A binder for the cobBQ-type GATase domain of cobyric acid synthase from Thermodesulfovibrio yellowstonii faces a chemically mixed site. Aliphatic and aromatic side chains lie among charged ones on strands and loops, and covering them means making up for the water they lose. Here a helical minibinder of 91 residues is changed one variant at a time, each built on and compared with the template, the best design so far. All structures and binding changes come from computational prediction, not from laboratory measurement.

Target sequence: PVKIVVLRLRYISNFNDFEPLRFEPDTELMYSLKKEDLLSADIIIIPGSKKTFEDLKLLRELKIDQTLRELAKNGVEIIGICGGFQMLGEKLIDPYMVESSLREFDGIGLLPVETLFYPEKITTQVEGCLCSEPSIKITGYEIHKGITYGHLGLFKITRTSMNQTLFDGIVCGNVWGTYIHGIFESDSL

Starting binder sequence: MSLEEYVRKHRAALEEAKREGDGREAIGAVFALLHELYLNDQDSFNRVIDRIGKESIRELGRGFVEASEGINVEEAIRLAKEAMNKAAEVV

Predicted complex (target, then binder):
């Protein structure tokens, strides 16, 4: 069975994102921050967070950021959703103090993106496709504060409330991230 | 609204912040431009981000916070003007 570990963040949000994975017959899903569990995982998911900087700080204190970097080198798939996507980047810049009293924070550095936090929240339903295989369709929703920049192109999405088409997410080897909640309801992933 | 119109709008806000000696608001004008492009014109957003550069964006973030504390206000205004000029070069 495929072992999936969702990091048990203190301020985890949208925990229902991962419930579809429980129903896959060849998967085992658990929530943990124990290094032992991470070392045995086939896939590690960094979920969204209500306090992204606080949870990233916790991961740094527990040296989980170092463990994730080593596991990525060893081929473990690492996925970041929303706040987790932001954490996987190189820098998190928070000049308006939306998330913390710190003005910037180093990310885990596994994805070549940076996030500028901004007070206004983006909330919209989306639909789209995987850029590498457009026949693979996705649906879900965005709910986040911040602007992530880099060469985004994992999904091509349309924000249905705004009829806007744009690119979301990025893949770098066995590491990828997206803002899209509900992505795991798609069987094609 | 075109990239040129967005740039003109936020450059005007920057010049007003400069007249008031408000470094925080000067950098804020740059962030407001970026936010509007992010929401409305991703192609222009990407081009402007590339022209301004990642290191400059980081400096703007640091400068925003420092200027909010009354520190290095003149540097914040200089950083904001440089970034806005680079955005205008994309037009």
């Amino acid at each position: 069975p495929v072992k999936i570990v969702v990091l048990r963040l203190r301020y985890i949000s949208n925990f229902n994102d991962f419930e579809p994975l429980r129903f896959e017959p060849d998967t085992e899903l658990m929530y943990s921050l124990k290094k032992e569990d991470l070392l045995s995982a086939d896939i590690i998911i960094i979920p969204g967070s209500k306090k992204t900087f606080e949870d990233l700080k916790l991961l740094r204190e527990l040296k989980i950021d170092q463990t994730l970097r080593e596991l990525a080198k060893n081929g473990v798939e690492i996925i970041g959703i929303c706040g987790g996507f932001q954490m996987l980047g190189e820098k998190l810049i928070d000049p308006y103090m939306v998330e913390s009293s710190l003005r910037e924070f180093d990310g885990i550095g596994l994805l070549p993106v940076e996030t500028l936090f901004y007070p206004e929240k983006i909330t919209t339903q989306v639909e789209g496709c995987l850029c590498s295989e457009p026949s693979i369709k996705i649906t879900g929703y965005e709910i986040h504060k911040g602007i992530t920049y880099g060469h985004l192109g994992l999904f091509k999405i349309t924000r249905t409330s705004m009829n806007q088409t744009l690119f979301d997410g990025i893949v770098c080897g066995n590491v990828w991230g997206t803002y899209i909640h509900g992505i795991f309801e798609s069987d094609s992933l | 609204m075109s990239l040129e119109e967005y740039v003109r709008k936020h450059r005007a806000a920057l010049e007003e912040a400069k007249r008031e000696g408000d470094g925080r608001e000067a950098i804020g004008a740059v962030f407001a431009l970026l936010h509007e492009l992010y929401l409305n014109d991703q192609d222009s957003f990407n081009r402007v981000i590339d022209r301004i550069g990642k290191e400059s964006i980081r400096e703007l973030g640091r400068g925003f916070v420092e200027a909010s504390e009354g520190i290095n206000v003149e540097e914040a205004i200089r950083l904001a003007k440089e970034a806005m000029n680079k955005a205008a070069e994309v037009v």

## Variant 1

Q: After L34V+Y38V+F45L, does the binder hold the target more or less avidly?

A: More avidly, the prediction suggests, and this becomes the template. On binder helix 2, V34 packs against target I147, while V38 keeps I147 but gives up I122. On helix 3, L45 loses the phenylalanine's contacts with target I147 and Y149, and binder N46 gains target H151. Smaller side chains may let the helices settle differently, but this variant alone cannot credit any single replacement.

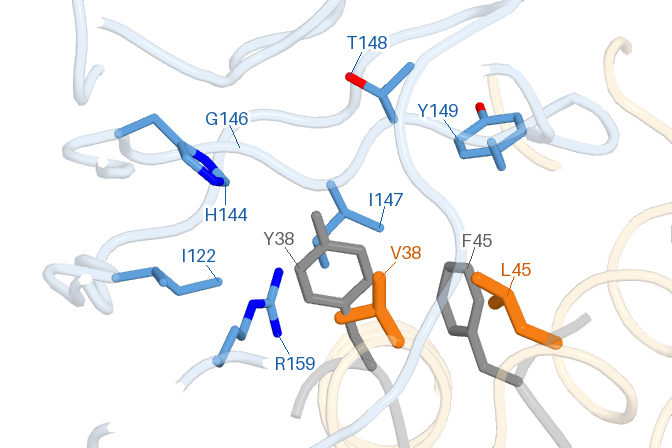
Y38V+F45L near target I122, I147 and Y149, with old side chains in gray, new ones in orange and target residues in blue. Here and below, any dashes link polar atoms that lie close in one sampled model; the description keeps to bonds found in a majority of the models.

## Variant 2

Q: Is binding better after V34L, or not?

A: Slightly better, as modelled, so leucine returns to the template. It only grazes target L116 and I147, whereas valine packs against I147, so the local contacts do not explain the gain. Elsewhere, binder K54 picks up target Y149, and binder R62 stops packing against target E104.

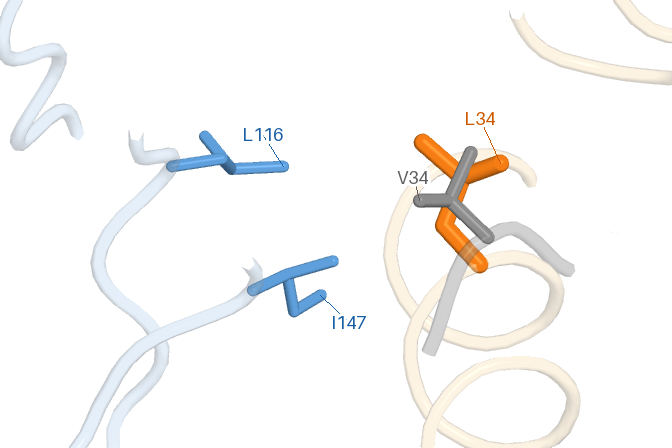
V34L beside target L116 and I147.

## Variant 3

Q: Can I order L45F without worrying about losing binding?

A: No, predicted binding drops sharply, and L45 stays. Leucine merely brushes target I147, while phenylalanine packs against both I147 and Y149. However, binder F31, Q42 and N46 lose their packing with target Y118, F167 and H151, respectively. The ring plausibly wins its own contacts by holding other parts of the binder away.

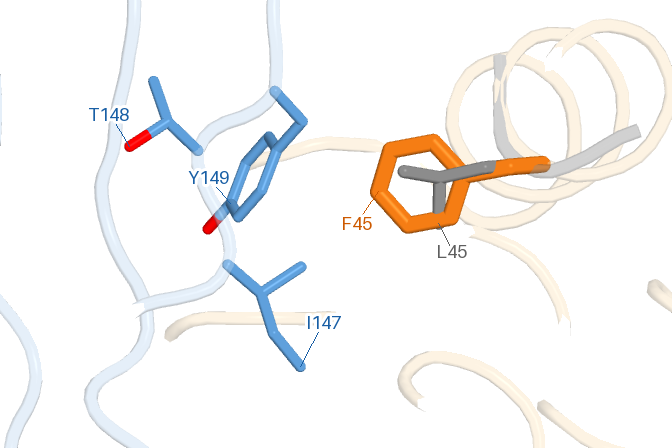
L45F beside target I147, T148 and Y149.

## Variant 4

Q: Is A32W+H35V+L45F worse at binding than the template?

A: Yes, it is predicted to be far worse and is set aside. On helix 2, W32 rests against target Y118, which alanine hardly reaches, but V35 keeps only Y118 of histidine's target partners, losing E120 and I147. F45 again meets target I147 and Y149. Since L45F alone causes a large computed loss, the effects of the other two replacements remain unclear.

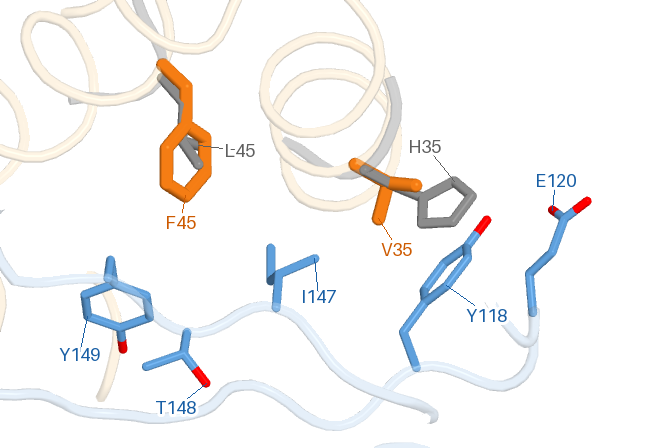
H35V+L45F with target Y118, E120, I147 and Y149.

## Variant 5

Q: Consider R62Y. Does it raise, lower or preserve binding?

A: It lowers predicted binding greatly, so the template keeps R62. This helix 4 arginine forms a salt bridge with target E104, which neutral tyrosine cannot reproduce. Losing that pairing is a reasonable explanation, although the variant cannot be placed reliably on the target, leaving its contacts unknown.

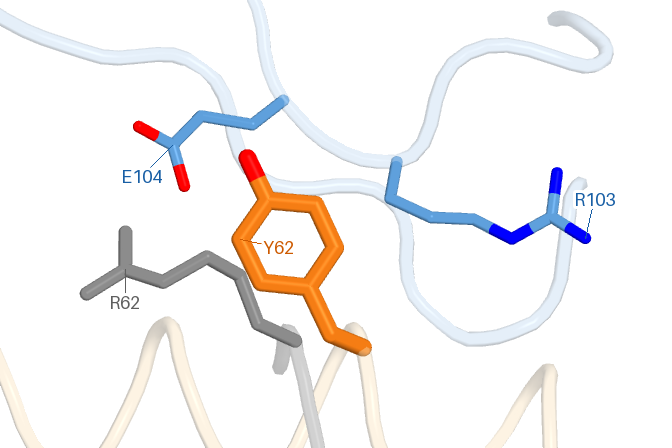
R62Y with target R103 and E104.

## Variant 6

Q: After H35Y, does the binder bind more or less avidly?

A: More avidly, according to the model, and Y35 joins the template. Both rings lie against target Y118, E120 and I147, so no new partner accounts for the gain. The larger tyrosine may simply cover this partly nonpolar patch more fully.

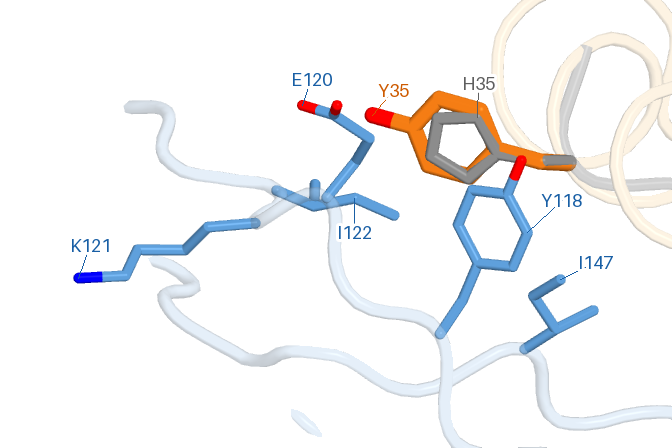
H35Y among target Y118, E120, I122 and I147.

## Variant 7

Q: Does I49M make binding better, or not?

A: It does not. Computed binding is worse, and I49 stays. Either side chain reaches target Y149 from helix 3. With methionine, though, binder N46 and D50 lose their packing against target H151, and target I147 gains binder L45 but loses binder Y35. Branched isoleucine may seat the helix better than the longer, more flexible methionine.

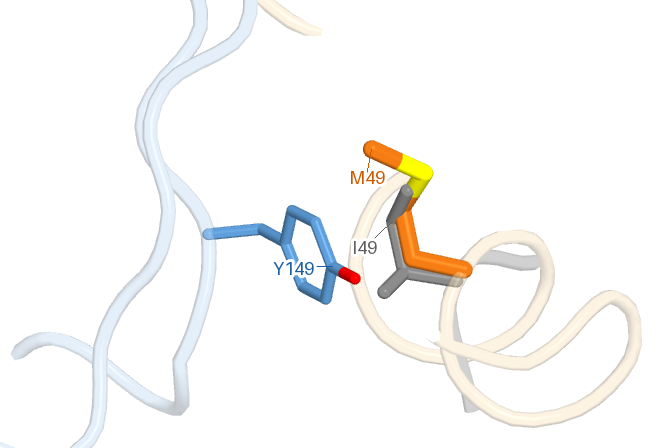
I49M beside target Y149.

## Variant 8

Q: Can I order Q42D and expect to keep binding?

A: No, binding is expected to fall steeply, so Q42 stays. Like glutamine, aspartate on helix 3 touches target L166 and hydrogen-bonds to the backbone of F167, but it no longer packs against F167. Binder N40 and N46 gain hydrogen bonds, while binder D50, K54 and I57 lose contacts with target H151, P112 and Y149, respectively. Holding the same backbone with a shorter side chain may shift the binder, and partly burying a negative charge may add a cost.

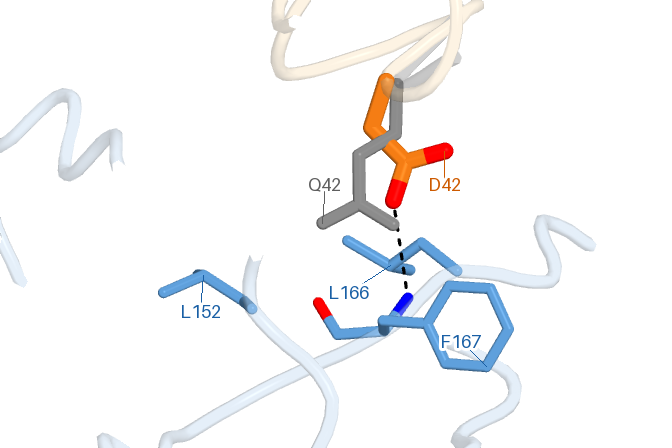
Q42D near target L152, L166 and F167.

## Variant 9

Q: Does K54Y+R62H bind worse than the template?

A: Yes, much worse in the prediction, and neither replacement is kept. On helix 4 of the template, K54 forms a salt bridge with target E90 and a hydrogen bond to the backbone of P112, while binder R62 pairs with target E104. Tyrosine and mostly neutral histidine are probably poor substitutes for those charges. No trustworthy arrangement of the complex emerges, and the two effects cannot be separated.

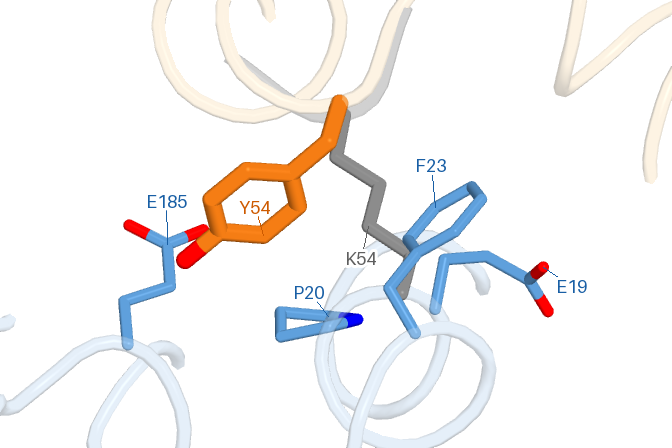
K54Y with the old binder laid onto the new pose, near target E19, P20, F23 and E185.

## Variant 10

Q: Consider K54M. Is binding raised, lowered or preserved?

A: Modelled binding is lowered by a wide margin, so K54 remains. Methionine resembles the lysine stalk that lies along target E114 and Y149, but lacks the ammonium group that engages E90 and the P112 backbone. The variant's position is too uncertain to read contacts from, but the result suggests that the charged tip matters here.

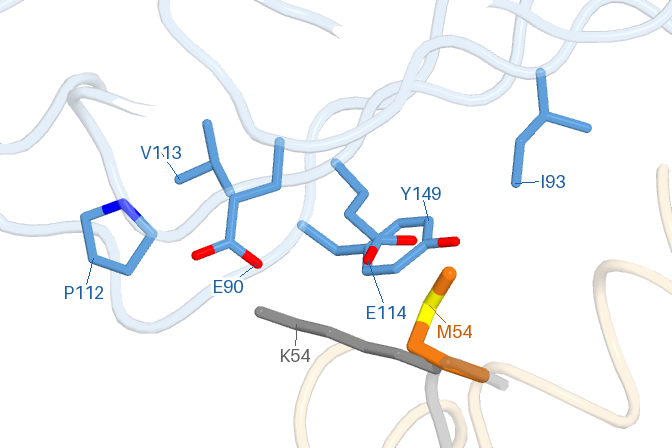
K54M with target E90, P112, E114 and Y149.

## Variant 11

Q: After Y35V+L39V, is the target held more or less avidly?

A: Less avidly, the model indicates, and the template stands. V35 retains target Y118 but loses E120 and I147. Also on helix 2, V39 trades leucine's packing against target I122 for a backbone hydrogen bond to Q164. Valine seems too short to span these gaps, though neither replacement is tested alone.

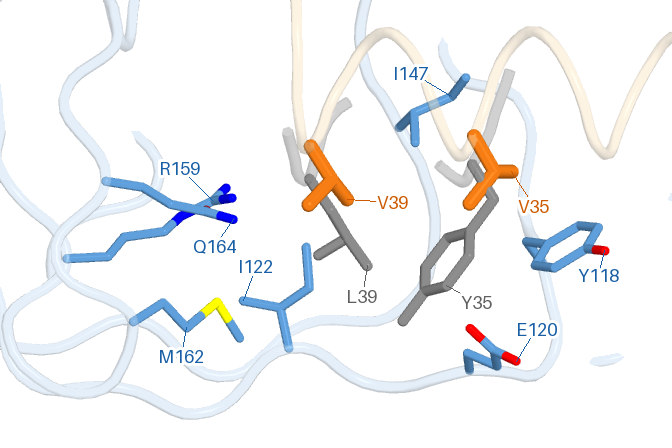
Y35V+L39V near target Y118, E120, I122, I147 and Q164.

## Variant 12

Q: Is binding better after H10Y+V38Y, or not?

A: Better, by prediction, and both enter the template. Binder V38 touches target I147 and makes a backbone hydrogen bond to R159. The restored tyrosine drops that bond but spreads across target I122, H144 and I147. Position 10, on helix 1, has no lasting contact with the target before or after, so Y38 is the likelier contributor, although it is not isolated.

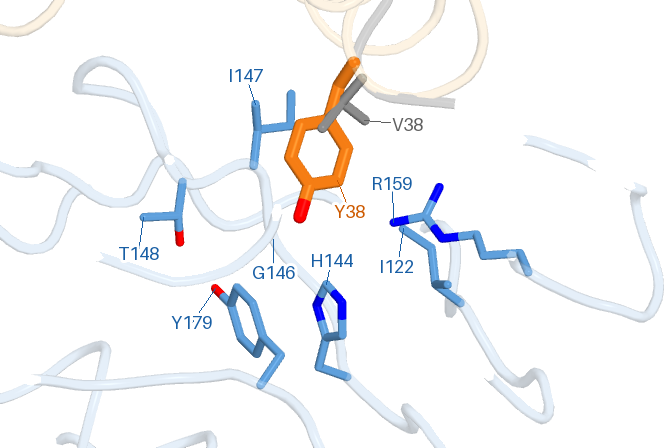
V38Y among target I122, H144, I147 and R159.

## Variant 13

Q: Can I order Q42S without fear of losing binding?

A: Yes, predicted binding holds about steady, though the template keeps Q42. Serine only skims target L166 and F167 and gives up glutamine's hydrogen bond to the F167 backbone, while binder N46 gains one to the backbone of target H151. Glutamine's bond thus looks dispensable, and shortness alone is unlikely to explain the earlier aspartate result.

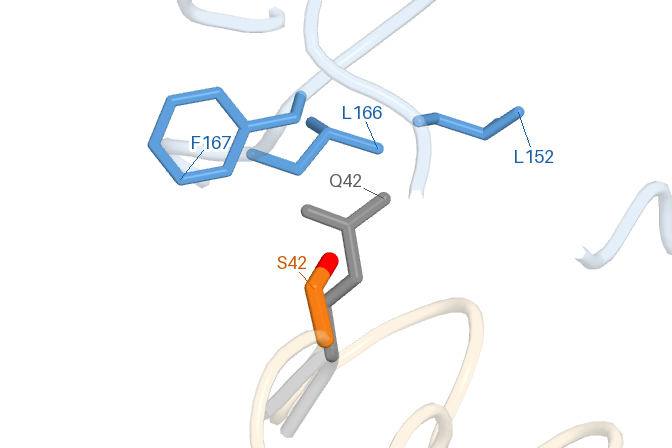
Q42S near target L152, L166 and F167.

## Variant 14

Q: Is R58Q worse at binding than the template?

A: No, the two are predicted to be comparable, and R58 is retained. From helix 4, arginine forms salt bridges with target E90 and E114 but sits near positively charged K91. Glutamine still packs against target K91 and I93 and hydrogen-bonds to E114. Relief from repulsion may offset the lost salt bridges.

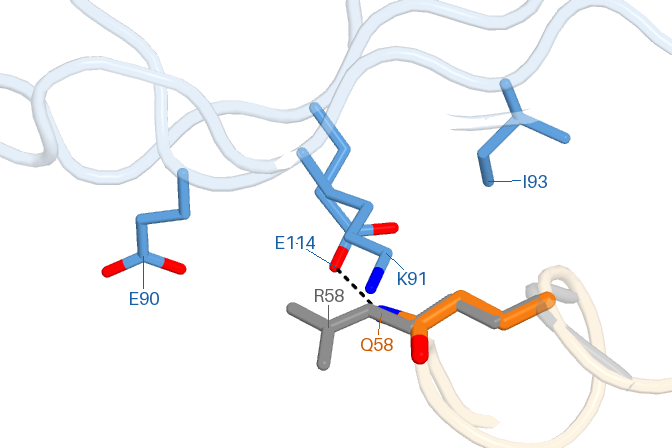
R58Q with target E90, K91, I93 and E114.

## What the target asks of a binder

The best design is variant 12, which differs from the start by H10Y+H35Y+F45L. It is predicted to bind far better than the starting binder, and its interface is modelled with confidence.

Final binder sequence: MSLEEYVRKYRAALEEAKREGDGREAIGAVFALLYELYLNDQDSLNRVIDRIGKESIRELGRGFVEASEGINVEEAIRLAKEAMNKAAEVV

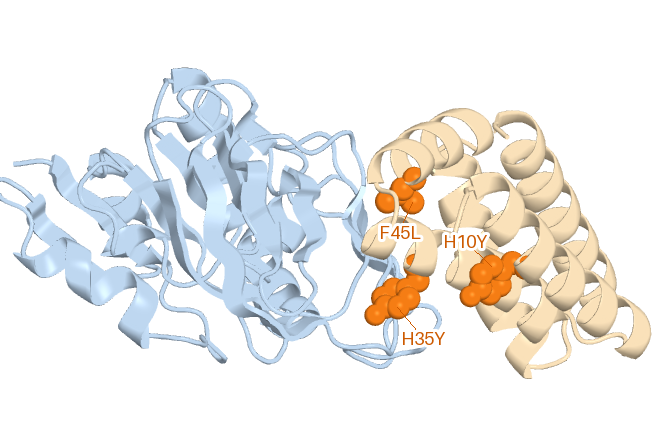
The final complex, with the target in pale blue, the binder in pale orange and side chains that differ from the start as orange spheres.

On binder helix 2, the predictions favor broad side chains over target Y118, I122 and I147: tyrosine at 35 and probably at 38, with leucine slightly preferred at 34. Shrinking 35 and 39 together to valine is disfavored. Binder F31, F64 and V65 cover the target loop around P95, but are never varied.

On helix 3, they favor fit over added contact, with leucine rather than phenylalanine at 45 and isoleucine rather than methionine at 49. Position 42 accepts neutral, polar glutamine or serine, while aspartate is best avoided.

On helix 4, they favor positive charges at K54 and R62, facing target E90 and E104, whereas position 58 tolerates glutamine. Salt bridges therefore appear unequal in value, and those from 54 and 62 are the ones to keep.